User: The target is a CHY-type domain-containing protein: MTNSPDRSGPSASGETRTTRPPEADSRFTVPLRGVDVDAETRCAHWHSAVDIVALRCGCCDAFYPCASCHEATVGRAFTPWPLARADEPAVLCGACRTLLTPGAYLASGDACPSCGAAFNPGCRAHRGLYFEAPEASGDRAVAAPGS

The starting nanobody is: QVQLVETGGGLVQPGGSLRLSCTASGFTIRNYVSRWVRQAPGKGLEWLSGIKPNTDTATYADSVKGRFTISRDNAKNTLYLQMNSLQPDDTAVYFCAANEVRTWLGLIYVTPNVYWGQGTQVTVSS

Where do they meet?

Expert: The binder's CDR3 lies along the target strand around L99, reaching target R56, P89 and the helix at G103 and A104. Binder V33, R35, W47 and T59 meet the target's P113–G116 loop. Numbering is sequential along each chain. All structures and binding changes here are computed predictions, not observations.

User: Binder V110 touches target L100 and A104, with backbone hydrogen bonds to L99 and T101. Does V110I leave the target bound more firmly?

Expert: Yes, more firmly, as modelled, making this mutant the incumbent. Isoleucine keeps those contacts and reaches target T98 and P113, perhaps filling spare room. Binder W47 gains a hydrogen bond to the target's P113 backbone.

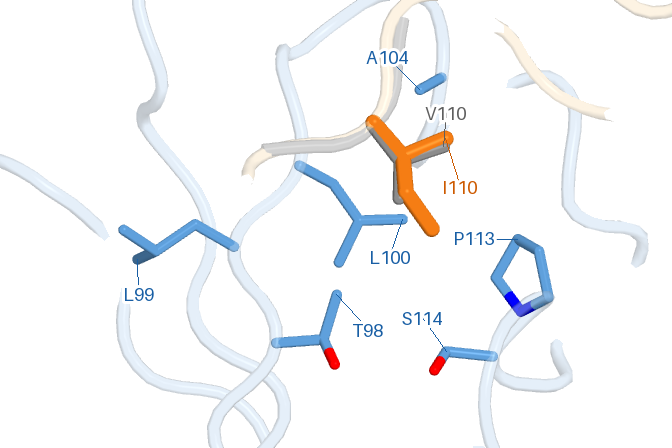
V110I, with the old side chain gray, the new one orange, and target residues including T98, L100 and P113 blue. The close-ups each come from a single predicted structure, whose polar contacts are dashed; the text counts only contacts that most of the models share.

User: Binder L105 has no lasting contact. Evaluate L105R: better, worse or equivalent?

Expert: A better predicted binder, and the new incumbent. Arginine forms a salt bridge with target D61, which apparently outweighs having the positive target R56 nearby.

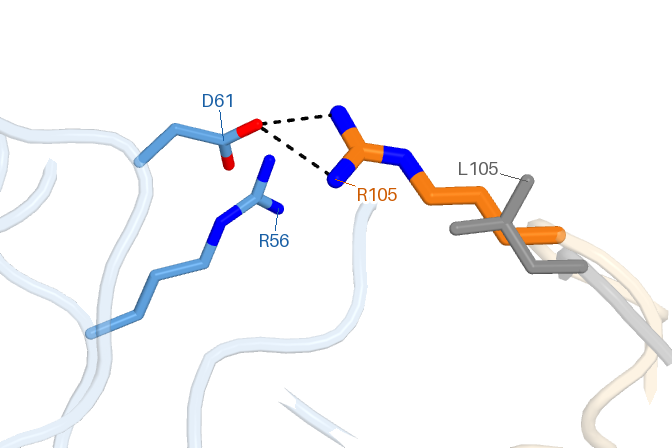
L105R beside target R56 and D61.

User: Binder I110 touches target T98, A104 and P113, while binder P112 meets target G103 and A104. Does I110N/P112L weaken or strengthen the association?

Expert: It greatly weakens the predicted association. Asparagine keeps the backbone pairing and hydrogen-bonds to target T98 and S114, while leucine touches only target G103. Burying a polar amide may be costly, but either mutation could be responsible.

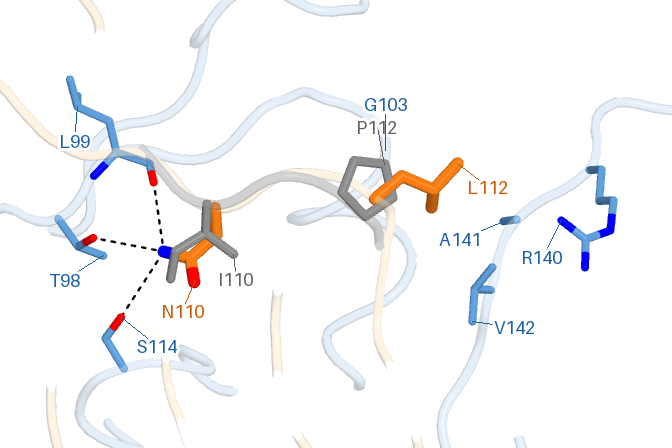
I110N/P112L with target T98, L99, G103 and S114.

User: Binder W104 rests against target R56, P89 and L99. Does W104L retain less affinity than the incumbent?

Expert: Yes, far less is predicted. Leucine only grazes target P89, binder R105 loses its salt bridge, and binder L107 leaves target T29. The broad indole ring probably both covers this patch and steadies the loop.

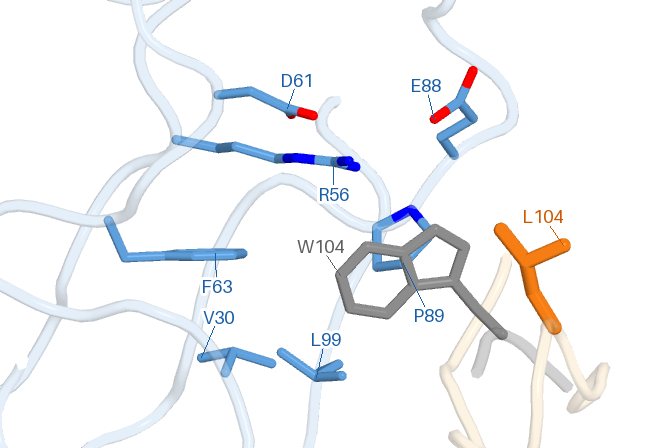
W104L with target R56, P89 and L99.

User: What happens to affinity when W104Y puts a different ring on that patch?

Expert: Computed affinity falls. Tyrosine touches target V30, R56, P89 and L99 and hydrogen-bonds to R56, but binder R105's salt bridge disappears. The smaller ring may support the loop less well.

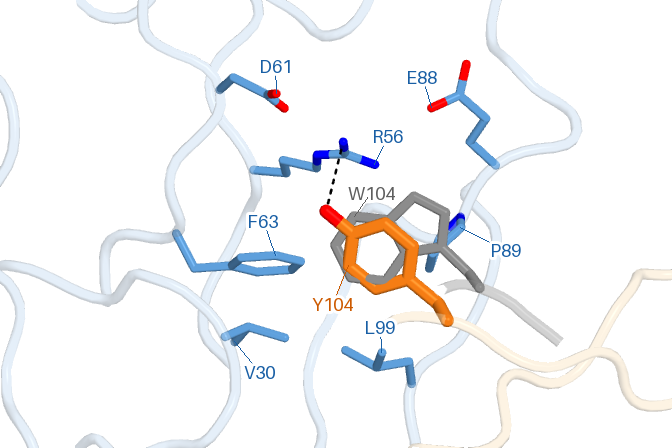
W104Y with target V30, R56, D61 and P89.

User: Binder V33 touches target S114, and binder P112 still meets target G103 and A104. Does V33L/P112D strengthen the hold?

Expert: Yes, it strengthens predicted binding, and both mutations join the incumbent. Leucine still touches target S114, and aspartate keeps only target G103. Binder T111 now meets target T101, while binder I110 leaves target A104. Removing proline might let the loop settle differently, though neither mutation is tested alone.

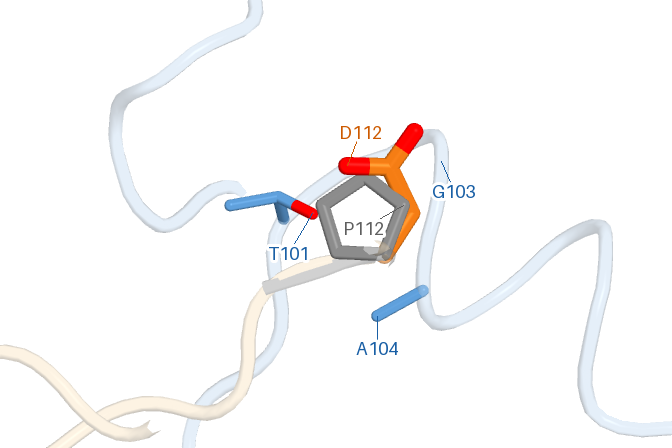
P112D with target T101, G103 and A104.

User: Binder L33 sits against target S114, and binder R105 pairs with target D61. I'm curious whether L33N/R105L binds more firmly than the incumbent.

Expert: No, less firmly, by prediction. Asparagine merely brushes target P113 and S114, and leucine finds no stable partner. Losing the salt bridge is a plausible cost, given L105R, but L33N may contribute.

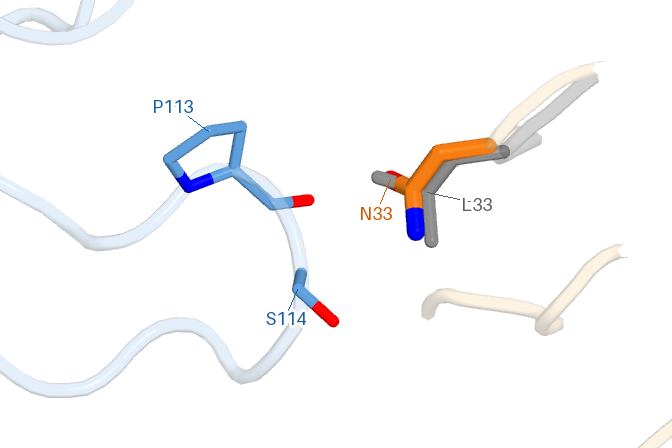
L33N beside target P113 and S114.

User: Binder T59 hydrogen-bonds to the target's S114 backbone. Binder Y109 does likewise with target D87 and lies against P89, L99 and T101. Is T59S/Y109N better, worse or equivalent?

Expert: A worse binder, as computed. Serine hardly reaches target S114 and C115. Asparagine keeps target P89 and bonds to the T101 backbone, but gives up D87 and L99. Both positions lose their original hydrogen bonds, so either could matter.

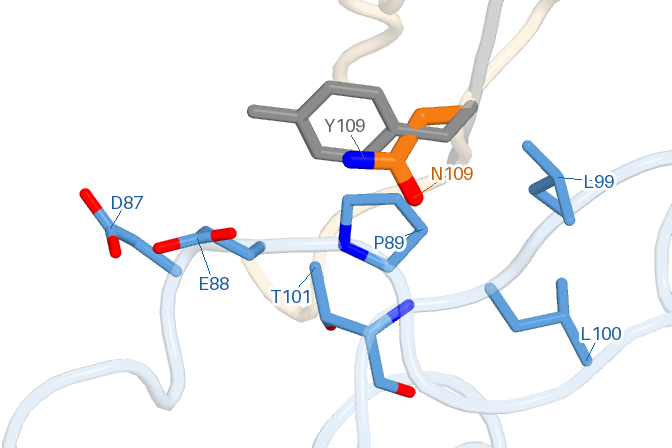
Y109N with target D87, P89, L99 and T101.

User: Binder L107 touches target T29 and L99. Does L107V weaken or strengthen the association?

Expert: It sharply weakens the modelled association. Valine keeps target L99 but loses T29, suggesting that leucine's extra reach matters. Branching close to the backbone may also suit this loop poorly.

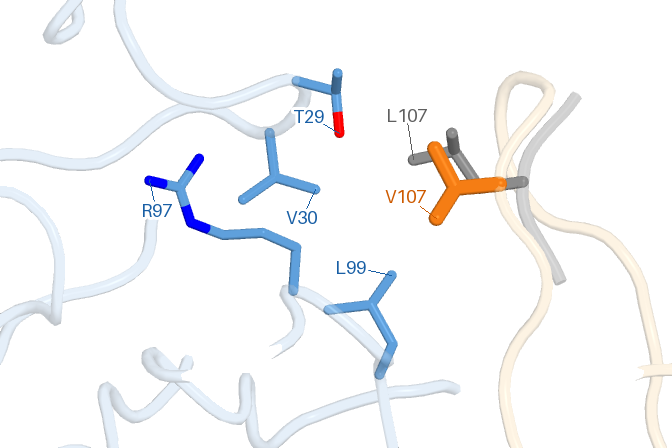
L107V with target T29, V30 and L99.

User: Binder I110 now touches target T98 and P113, alongside its backbone pairing. Does the reversion I110V retain less affinity?

Expert: No, predicted affinity is about the same, and the incumbent keeps I110. Valine preserves the pairing and touches target L100 instead. Isoleucine's earlier advantage may depend on the surrounding sequence, which has since changed.

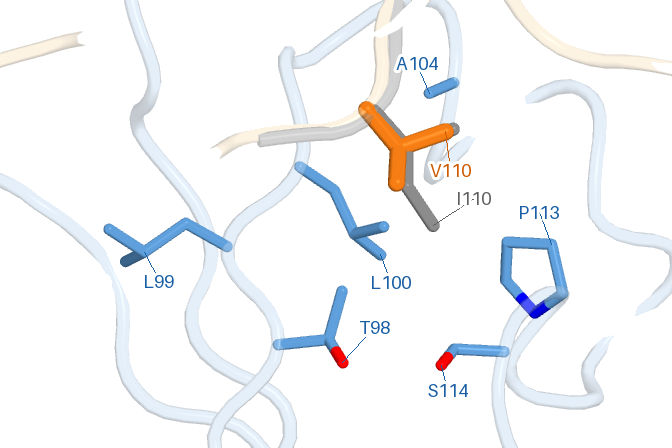
I110V with target T98, L100 and P113.

User: Binder W104 still covers target R56, P89 and L99. What happens to affinity with W104Y in this incumbent?

Expert: Predicted affinity falls again. Tyrosine hydrogen-bonds to target R56 and touches P89, but loses L99. In both backgrounds, the added bond seems a poor trade for tryptophan's larger surface.

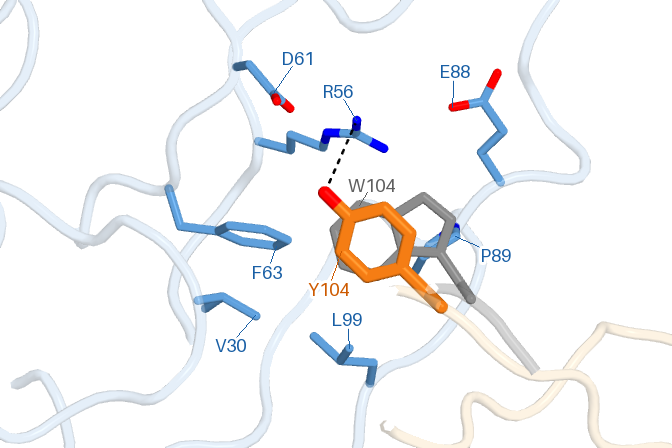
W104Y with target R56, P89 and L99.

User: Binder D112 touches target G103. Does replacing it along with that tryptophan, in W104A/D112M, strengthen the hold?

Expert: No, computed binding gets much weaker. Methionine keeps target G103, but alanine makes no lasting contact. Binder R105, L107 and I110 lose target D61, T29 and P113, respectively. The missing ring is the likely cause, though D112M's share is unknown.

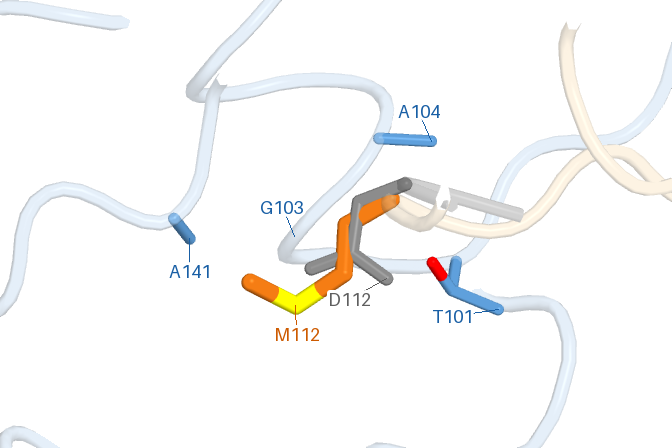
D112M with target T101, G103 and A104.

User: Binder R102 only skims target D87. Does R102F leave the target bound more firmly?

Expert: No, about as firmly in the prediction, so R102 stays. Phenylalanine has no steady partner, and contacts elsewhere are both gained and lost. This position probably contributes little directly.

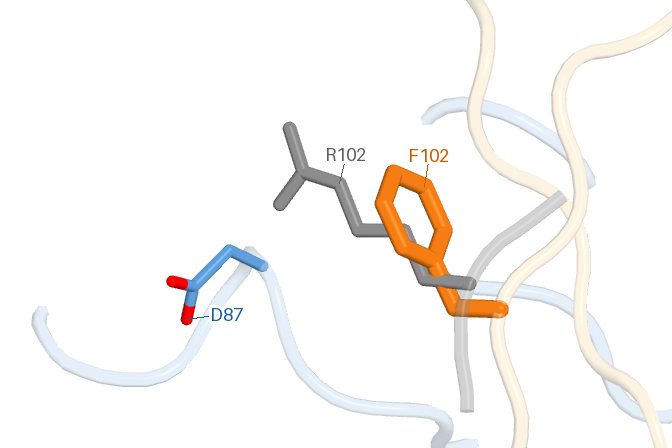
R102F near target D87.

User: Binder W104 covers the patch around target P89, and binder R105 pairs with target D61. How does W104L/R105G rate: better, worse or equivalent?

Expert: A far worse predicted binder. Leucine touches only target E88, glycine has no stable contact, and binder L107 and I110 lose target T29 and P113, respectively. W104L alone is already very damaging in an earlier background, so glycine's effect is unclear.

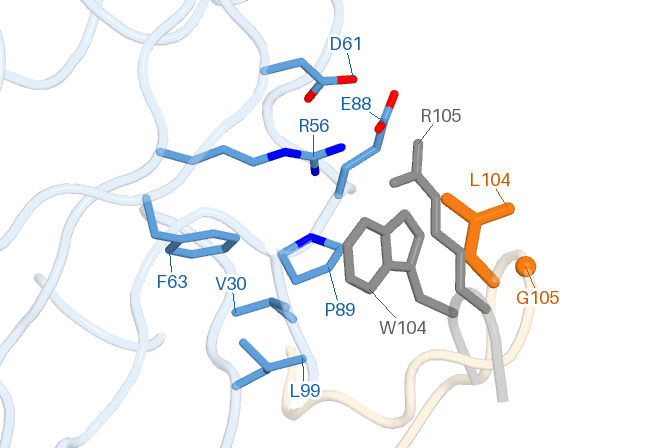
W104L/R105G with target R56, D61, E88 and P89.

User: With binder L33 on target S114 and binder W104 on that same patch, does L33N/W104Y weaken or strengthen the association?

Expert: It weakens it, as modelled. Asparagine hydrogen-bonds to target S114, but tyrosine makes no persistent contact. Binder T59's hydrogen bond and R105's salt bridge also vanish. This fits the other W104Y mutants without isolating L33N.

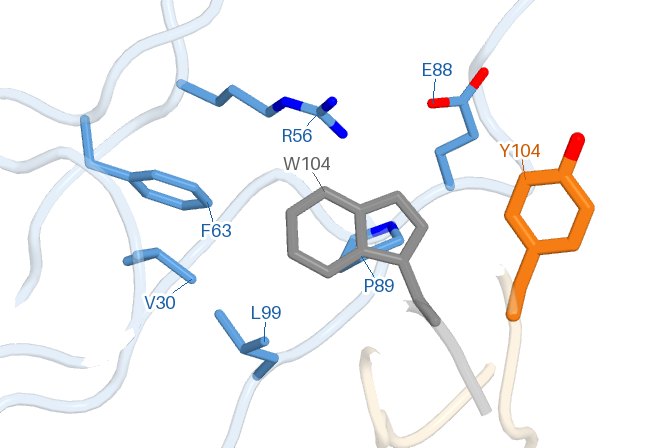
W104Y with target R56, F63, P89 and L99.

User: Which design comes out best overall?

Expert: The incumbent carrying V33L/L105R/V110I/P112D. It is predicted to bind far better than the start, with a confidently modelled interface.

Its sequence is: QVQLVETGGGLVQPGGSLRLSCTASGFTIRNYLSRWVRQAPGKGLEWLSGIKPNTDTATYADSVKGRFTISRDNAKNTLYLQMNSLQPDDTAVYFCAANEVRTWRGLIYITDNVYWGQGTQVTVSS

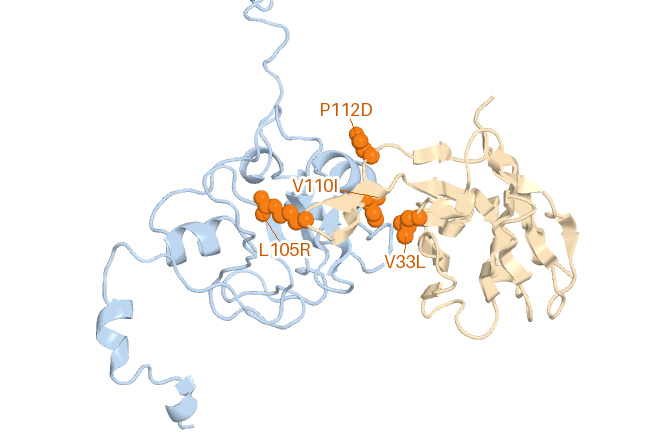
The whole final complex, with the target pale blue, the binder pale orange and side chains differing from the start as orange spheres.

User: What does this target want from a binder?

Expert: The predictions favor a CDR3 that lays large hydrophobic side chains around target L99: tryptophan at binder 104 against target R56 and P89, and leucine at binder 107 reaching target T29. Binder 110 pairs its backbone with target L99 and T101 and suits isoleucine, with valine comparable in the final background. Arginine at binder 105 adds a salt bridge to target D61.

Evidence from paired mutations is less direct, but supports L33 with D112 and keeping T59 and Y109 in the binder. Binder R35 and W47 contact the loop around target P113, though neither is varied.

The predictions argue against smaller residues at binder 104, even tyrosine, and against shortening 107. More tentatively, they disfavor asparagine at binder 33, 109 or 110. In these mutants, new hydrogen bonds do not appear to repay lost hydrophobic packing.